# Substitutions in an antibody Fv against a Sphingomonas DUF167 protein

The target is a DUF167 domain-containing protein from Sphingomonas.

Target sequence: MNQSNNNGGLPFAADADGVTLAVRVTPRASRTEIVGVRDMTDGRLALAVRVASPPAEGKANAALIDFLADTLGIARSAINLRAGTSARLKLVRVSGDGPALAARLAALVGV

Starting Fv, numbered sequentially along each chain: VH: QVQLQESGPGLVEPSGTLSLTCAVSGGSDSEINLWTWVRQTPGTGLEWIGEIFAEVLTTYNPSLKSRVTISVDKSKNQFSLKLSSVIAADTAAYYCARIDFDDGYKFYWGQGTLVTVSS VL: DIQMTQSPSSLSASVGDRVSITCRASQNRYGSVNWYQQKPGKAPKLLINATSRLQSGVPSRVSGSGSGTDFTLTISSLQSEDFATYYCQQPNFFESTFGQGTKVEIK

Structure prediction before any mutation:
């Protein structure tokens, strides 16, 4: 999977067929929300999302996918968790109009 | 403790293929990791070649992208680099590196291996 | 493509001097930089990650700062073991770039 080099350091990148995101998930929140773009321990950026779910395997992932689908106005089936099933840092693929999805994500994080 | 060691031919003919393997020893059960190749040419600095994040996302330096392939073979615990159509400017010390994001941040470098492109 | 430009490309200094090395990204960045030290024949050593976090074993005379496009590595009182080449790097899950390096030489 190859991504554009001109993403300005943002935690997502588009191609013609979709967008790939680096997401950090925090479970056990009072509500599900995008917190913003946050610095990881090593200085890389991730999209920080809090989810209102237990940390149990599968539940936080499902809550994240449901939230992204609702937020981006797309089918749940368009969202694929590529890596990080058991980790807080996850790699998410969203299929669709990549440039349009990237523009939606940029607007959501205020860029 | 994770240890990295590069290996491969130290001499490659022009227009040939540079092929290196990074062997990983010492256990880590990090689910989220990043594998990187970096090189350093004489008279130049460090140059990122490419990396594989979480075994699924591969990115390459645009200046090398047309000639480079990197891959991970998890069953052999090996990280590989192939650089085709080599020229004298590809003479460099080549390093593999790994970042483990689970259980805190851990950064490991290989010892480096010199590859010379010469007839 | 994003370029990381270091200044100066080399400097001469004496033990006890304060030295500063700058790193500038060609485009506005939302992320951070790492700083590495490298001595001849050795692998690079990570000194600082996330712009300002010192790695274990790195002396407190070394510090990093900056944001946006401009980042600085400072050594407040140079010691004999600090004569080396220093590199900045922008880490990113989708792109990574090193600066061209700054050689710090004994005067």
């Amino acid at each position: 999977m190859n991504q554009s080099n001109n993403n300005g350091g943002l935690p997502f990148a588009a191609d013609a067929d979709g967008v790939t995101l680096a997401v950090r998930v925090t479970p056990r929140a009072s509500r599900t929300e995008i917190v913003g773009v946050r610095d990881m321990t090593d200085g890389r950026l991730a999209l920080a999302v809090r989810v209102a779910s237990p940390p149990a395997e599968g539940k936080a992932n499902a809550a994240l996918i449901d939230f992204l689908a609702d937020t981006l106005g797309i089918a749940r089936s368009a969202i694929n968790l590529r890596a990080g099933t058991s980790a807080r840092l996850k790699l998410v693929r969203v299929s669709g109009d990549g440039p349009a999805l990237a523009a939606r994500l940029a607007a959501l994080v205020g860029v | 403790q994770v240890q990295l060691q590069e290996s491969g031919p130290g001499l490659v003919e022009p227009s040939g293929t540079l092929s290196l393997t990074c062997a990983v020893s010492g256990g880590s059960d990090s689910e989220i990791n990043l594998w990187t190749w970096v090189r350093q040419t004489p008279g130049t600095g460090l140059e990122w070649i490419g990396e594989i994040f979480a075994e699924v996302l591969t990115t390459y330096n645009p200046s090398l992208k047309s000639r480079v392939t990197i891959s991970v073979d998890k069953s052999k615990n090996q990280f590989s680099l192939k650089l085709s159509s080599v020229i004298a400017a590809d003479t460099a010390a080549y390093y593999c590196a790994r970042i483990d994001f689970d259980d805190g941040y851990k950064f490991y470098w290989g010892q480096g291996t010199l590859v010379t492109v010469s007839s | 493509d994003i370029q990381m430009t270091q200044s100066p490309s080399s400097l001469s200094a004496s033990v006890g001097d304060r030295v500063s090395i700058t790193c500038r990204a060609s485009q506005n960045r939302y992320g951070s930089v790492n700083w590495y030290q490298q001595k001849p024949g050795k692998a690079p050593k990570l000194l600082i990650n996330a712009t300002s976090r010192l790695q274990s074993g790195v002396p407190s005379r070394v510090s990093g700062s900056g944001s946006g496009t401009d980042f600085t590595l400072t050594i407040s009182s140079l010691q004999s073991e600090d004569f080396a080449t220093y590199y900045c790097q922008q880490p990113n899950f989708f792109e990574s770039t090193f600066g061209q390096g700054t050689k710090v030489e004994i005067k």

All structures and binding outcomes here are computed predictions; none comes from an experiment.

## Round 1

VL S32->D replaces a CDR-L1 serine that hydrogen-bonds to the backbone of target G43. The modelled interface deteriorates, so the starting design remains the current lead. The variant cannot be placed reliably, possibly because target D39 and D42 repel the added carboxylate.

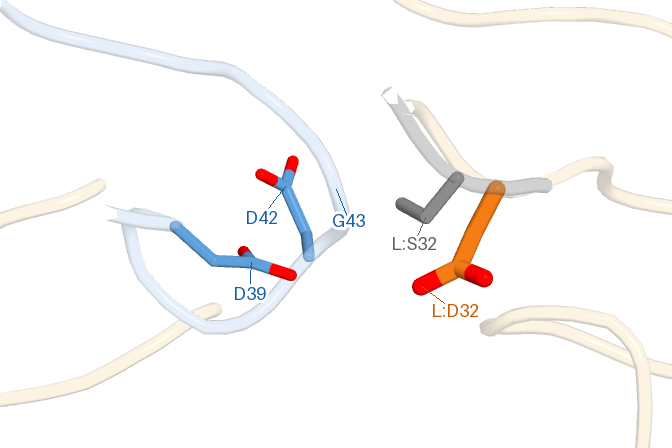
VL S32->D near target D39, D42 and G43, with the old side chain gray, the new one orange and target residues blue. These views use one predicted model apiece and draw its polar contacts as dashes; the description keeps to bonds found in a majority of the models.

## Round 2

In VH I99->V + VH F101->A + VH D102->L + VL N49->F, the main contacts at stake are VH F101 against target D42 and R44, and VL N49's hydrogen bond to the target T41 backbone. The modelled interface holds about level, and nothing is kept. The pose shifts and both interactions disappear; the contacts do not explain why this is tolerated.

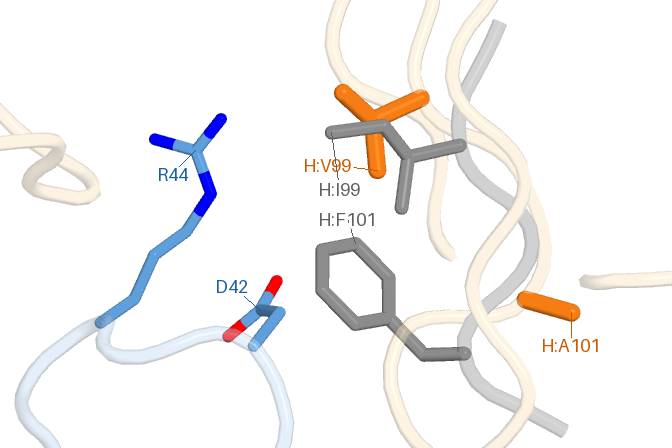
VH F101->A + VH I99->V beside target D42 and R44.

## Round 3

VH E31->L removes a CDR-H1 glutamate that hydrogen-bonds to the backbone of target G84, T85 and S86. Little changes in the modelled interface, and glutamate stays. Leucine finds no lasting contact, suggesting that those bonds barely repay the cost of displacing water.

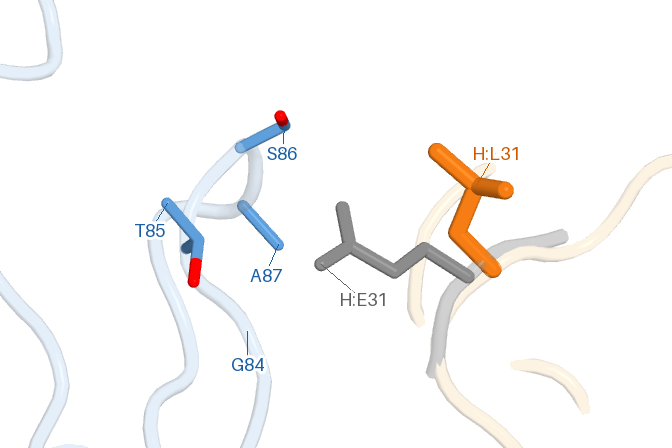
VH E31->L beside target G84, T85, S86 and A87.

## Round 4

VH L34->E + VH F101->Y alters a leucine that grazes target R44 and a ring lying against target D42 and R44. The modelled interface deteriorates. No dependable pose emerges, and neither substitution can be blamed individually.

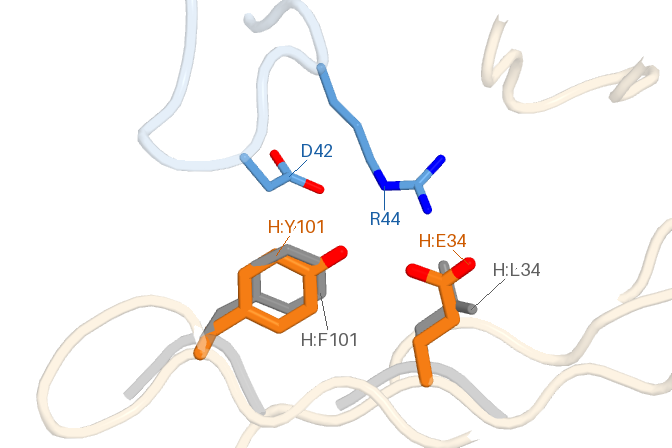
VH F101->Y + VH L34->E, overlaid on the earlier pose, with target D42 and R44.

## Round 5

VH V56->T + VL G31->A changes a valine resting on target R82 and a glycine skimming target L45. Again the modelled interface deteriorates. The binding geometry is uncertain; added polarity in CDR-H2 or reduced flexibility in CDR-L1 could be responsible.

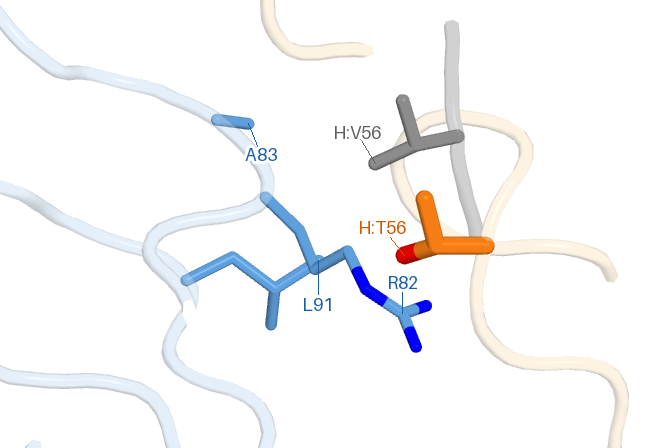
VH V56->T near target R82, A83 and L91.

## Round 6

Next comes VH L57->F + VL G31->W + VL A50->K + VL F94->N. VH L57 touches target M1 and L91, VL F94 covers target P11, F12, A13 and T20, and the other two make only glancing contact. The modelled interface deteriorates sharply, leaving no trustworthy pose. Crowding at formerly small positions and loss of the VL ring are both plausible causes.

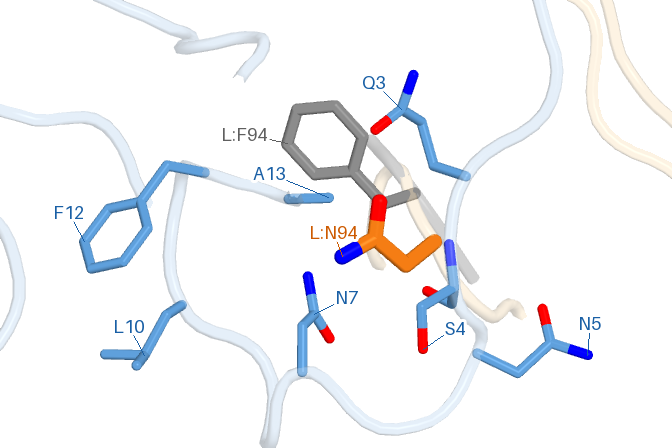
VL F94->N, overlaid on the earlier pose, near target residues including L10, F12 and A13.

## Round 7

VL F94->L changes only the CDR-L3 ring over target P11, F12, A13 and T20. The modelled interface deteriorates. In a shifted pose, leucine meets target N7, G8 and A13, while VL N92 lets go of target G9. A broad aromatic face probably suits this patch better than a branched chain.

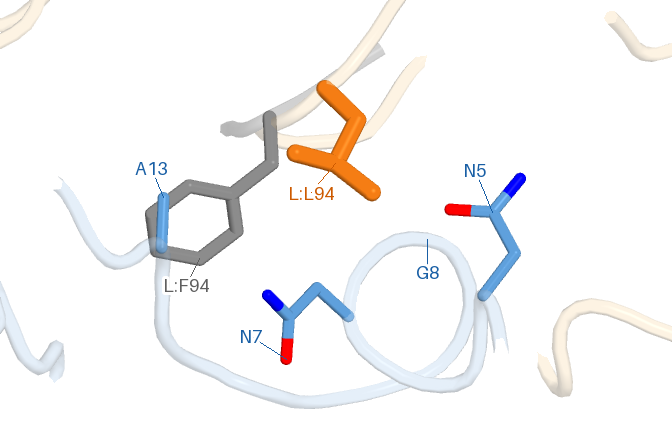
VL F94->L near target N5, N7, G8 and A13, with the old binder overlaid on the new pose.

## Round 8

VH Y60->M + VL Y30->L + VL N34->M + VL F94->Y alters that same ring, two marginal contacts, and VL Y30, which lies against target L10 and V111. The modelled interface is comparable, so the current lead stands. The pose moves, bringing VL Y94 onto target N7 and A13. New CDR-H2 packing against target M40 and L91 may offset contacts lost by VL.

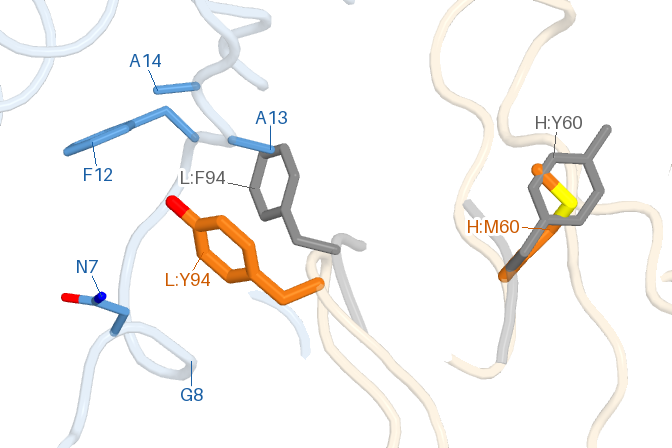
VL F94->Y + VH Y60->M near target N7, F12 and A13, with the old binder overlaid on the new pose.

## Round 9

VH E31->N + VH F101->Y + VL N92->L + VL F93->Y revisits the VH contacts with the target G84 and R44 loops. In VL, N92 hydrogen-bonds to target G9 and R44, and F93 nestles among target A22, R44, L45 and L89. The modelled interface deteriorates badly, with no reliable placement. A hydroxyl may fit poorly in that largely hydrophobic site, but its effect is not isolated.

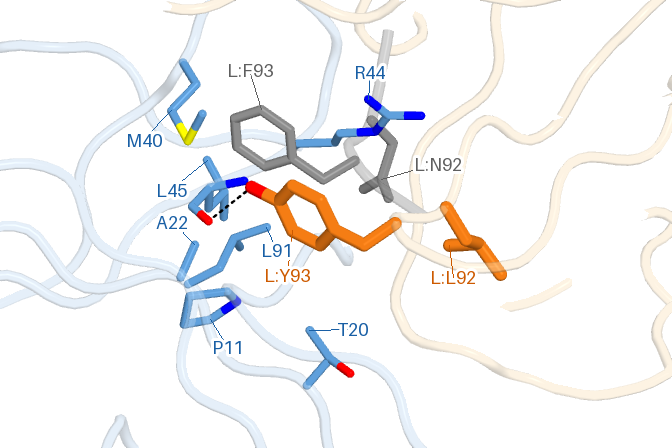
VL F93->Y + VL N92->L near target residues including A22, R44 and L45.

## Round 10

VH E51->Q neutralizes a CDR-H2 glutamate that only brushes target R44. The modelled interface improves greatly, and this becomes the current lead. Glutamine has no persistent target contact, while VH E31 gains a hydrogen bond to the target A87 backbone. The contacts hardly explain so large a gain; perhaps a neutral amide is cheaper to bury than a charge.

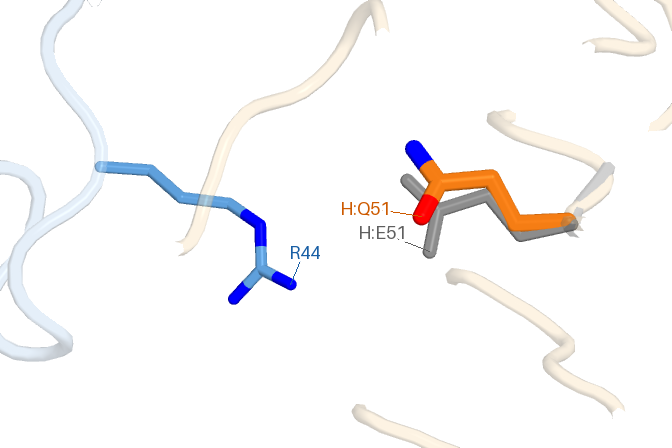
VH E51->Q beside target R44.

## Round 11

VH I99->F + VL N92->S replaces an isoleucine grazing target R44 and an asparagine whose backbone hydrogen-bonds to it. The modelled interface improves, and both substitutions carry forward. Serine keeps the bond and meets target G9, while phenylalanine only skims target D42 and R44. VH L34 now presses against target R44, so the pair may help by settling neighboring residues.

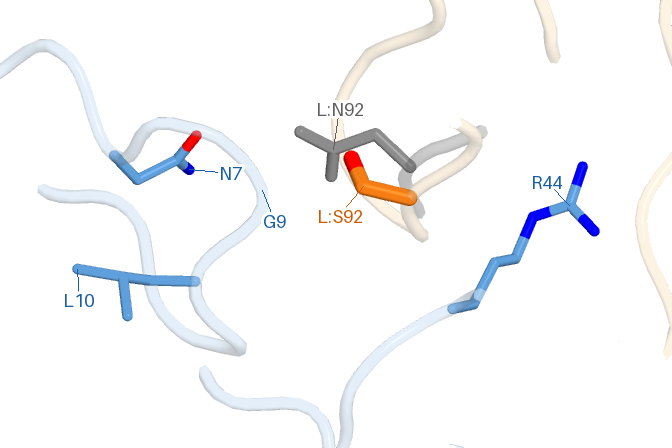
VL N92->S near target N7, G9, L10 and R44.

## Round 12

VH L34->F enlarges the CDR-H1 leucine now resting on target R44. The modelled interface deteriorates severely. The pose shifts, phenylalanine merely grazes target L91, and VH E31 loses its bonds to target T85 and S86. The ring is probably too bulky here.

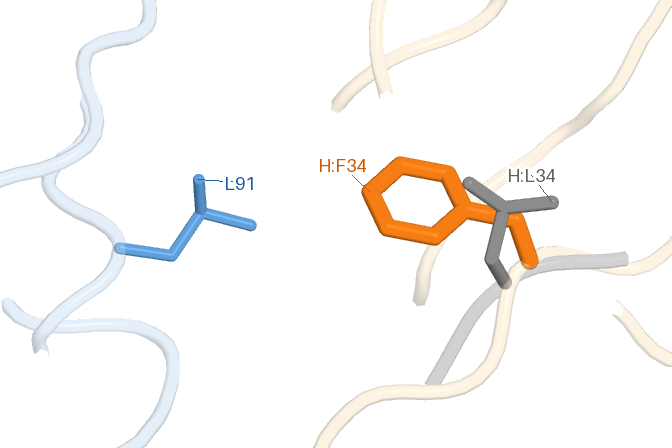
VH L34->F near target L91, with the old binder overlaid on the new pose.

## Round 13

With VL P91->A, CDR-L3 gives up a proline lying against target G43 and R44. The modelled interface deteriorates. Alanine scarcely reaches either residue, and other VL contacts with target L10, L21 and T41 vanish. In this design, proline may help hold the loop's shape.

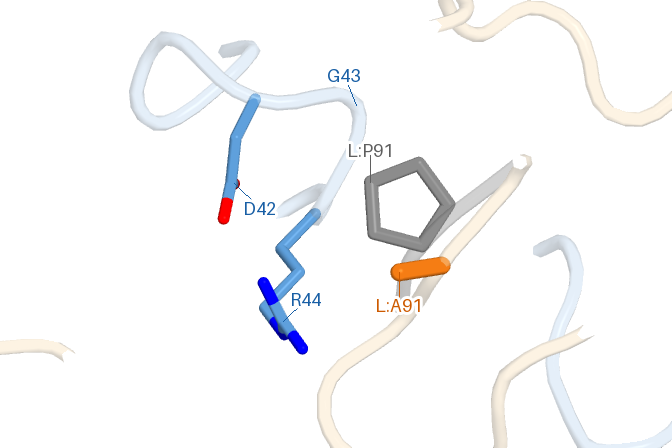
VL P91->A beside target D42, G43 and R44.

## Round 14

VH L34->F + VH T58->P changes the leucine on target R44 and a CDR-H2 threonine with no regular target contact. The modelled interface deteriorates steeply. Phenylalanine does reach target R44, but the pose moves and VL loses contacts with target L21, D42 and G43. Excess bulk again seems likely, though proline may contribute.

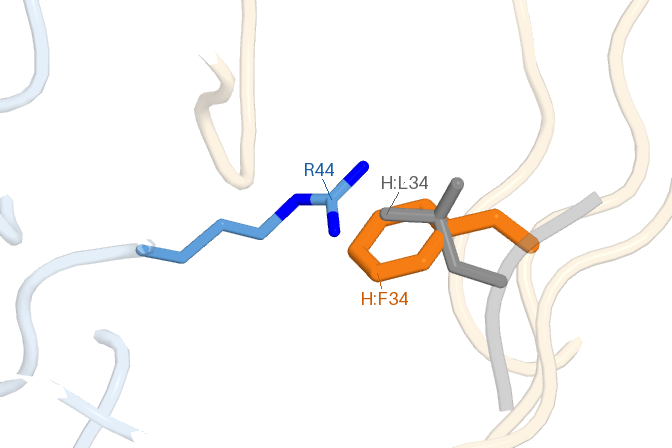
VH L34->F beside target R44.

## Round 15

VH I32->T + VL Y30->N + VL S32->T + VL S92->Y replaces residues touching, respectively, target L89 and K90, L10 and V111, D39, and G9 and R44. The modelled interface deteriorates. VL T32 bonds to target G43 and VL Y92 preserves serine's contacts, but VH T32 retains only target L89 and VL N30 hardly engages. Reduced hydrophobic packing is one possible cause.

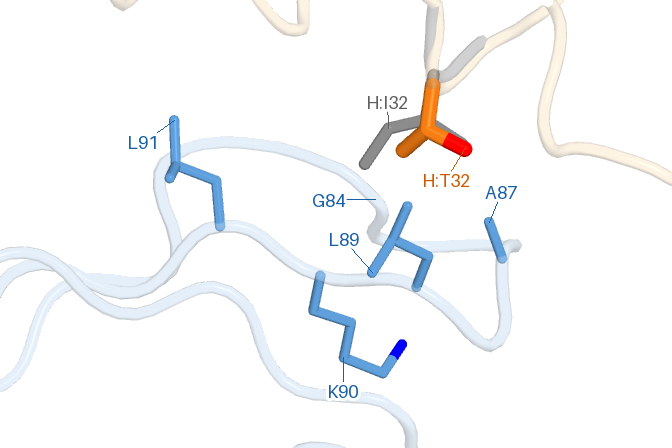
VH I32->T near target G84, A87, L89, K90 and L91.

## Round 16

In VH I32->M + VL A50->T + VL P91->A + VL E95->G, the isoleucine touches target L89 and K90, the proline meets target G43 and R44, and the others make faint contact. The modelled interface improves, and all four join the current lead.

Methionine extends to target A83 and G84, while threonine hydrogen-bonds to target D39 and the T41 backbone. These gains may outweigh losing proline, which was unfavorable alone, but no single substitution can take the credit.

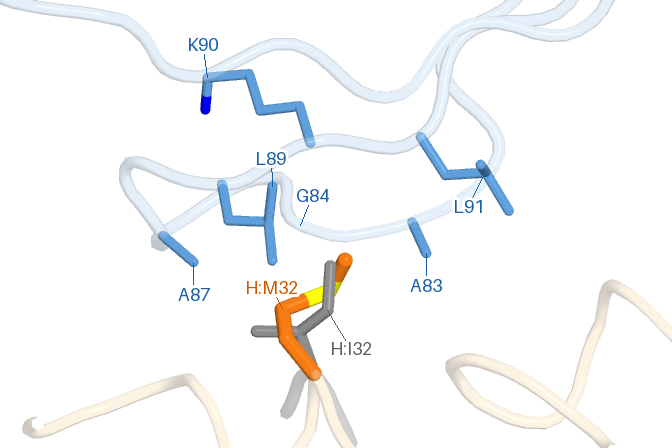
VH I32->M near target residues including A83, G84, L89 and K90.

## Round 17

VH M32->I + VL R29->I + VL Y30->R + VL T50->A reverses two of those substitutions. It also replaces VL R29, on target G8 and L10, and VL Y30, on target V37, L45, V109 and V111. The modelled interface is essentially unchanged, and the current lead stays. Threonine's bonds disappear, but VL R30 keeps part of tyrosine's footprint, and renewed VH E31 bonds to target T85 and S86 may compensate.

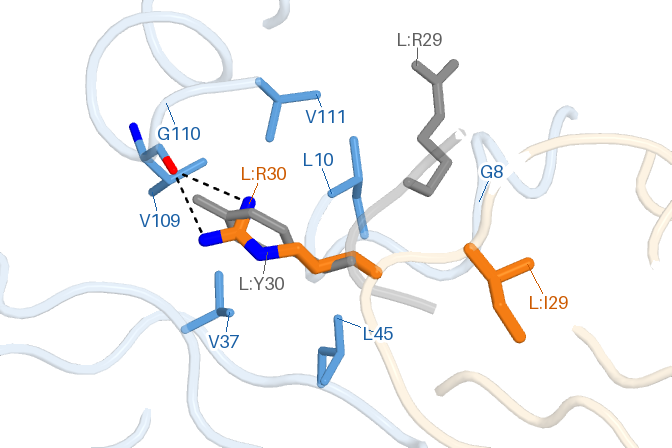
VL Y30->R + VL R29->I near target residues including G8, L10, V37, L45 and V109.

## Round 18

VL S96->E replaces a CDR-L3 serine lightly touching target N5 and N6. The modelled interface stays about level, so serine is retained. Glutamate forms a salt bridge with target R44, whose benefit may be cancelled by the cost of stripping water from the charges.

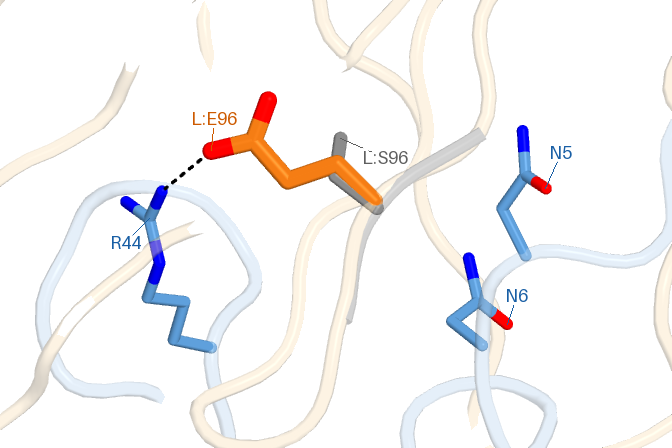
VL S96->E near target N5, N6 and R44.

## The final design and what the target favors

The best design comes from round 16, and its modelled interface is confidently placed and greatly improved over the start. It carries VH I32->M + VH E51->Q + VH I99->F + VL A50->T + VL P91->A + VL N92->S + VL E95->G.

Final sequence: VH: QVQLQESGPGLVEPSGTLSLTCAVSGGSDSEMNLWTWVRQTPGTGLEWIGQIFAEVLTTYNPSLKSRVTISVDKSKNQFSLKLSSVIAADTAAYYCARFDFDDGYKFYWGQGTLVTVSS VL: DIQMTQSPSSLSASVGDRVSITCRASQNRYGSVNWYQQKPGKAPKLLINTTSRLQSGVPSRVSGSGSGTDFTLTISSLQSEDFATYYCQQASFFGSTFGQGTKVEIK

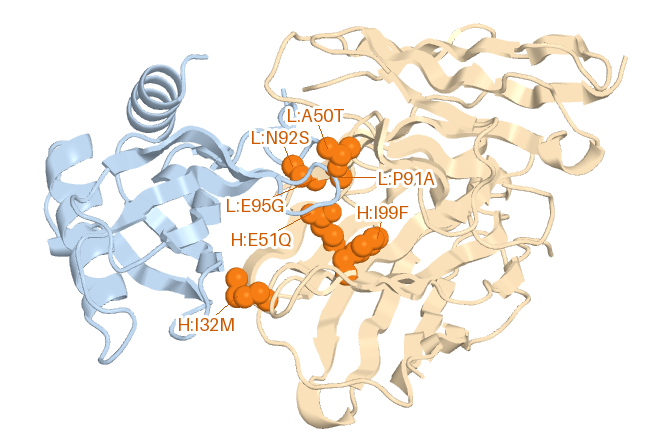
The final complex, with the target pale blue, the binder pale orange and side chains that differ from the start as orange spheres.

The predictions favor hydrophobic coverage of the target's strands: aromatic VL F93 around target A22, L45 and L89, aromatic VL F94 over target P11 to A13, and methionine or isoleucine at VH 32 against target L89. Around target R44, they favor leucine at VH 34 and, most clearly, neutral glutamine at VH 51. Uncharged hydrogen-bonding residues such as VL T50 appear to suit the acidic target stretch from D39 to D42, although that evidence comes from combined substitutions.

The predictions disfavor phenylalanine at VH 34, aspartate at VL 32 and loss of the ring at VL 94. They show little reward for simply adding a salt bridge to target R44.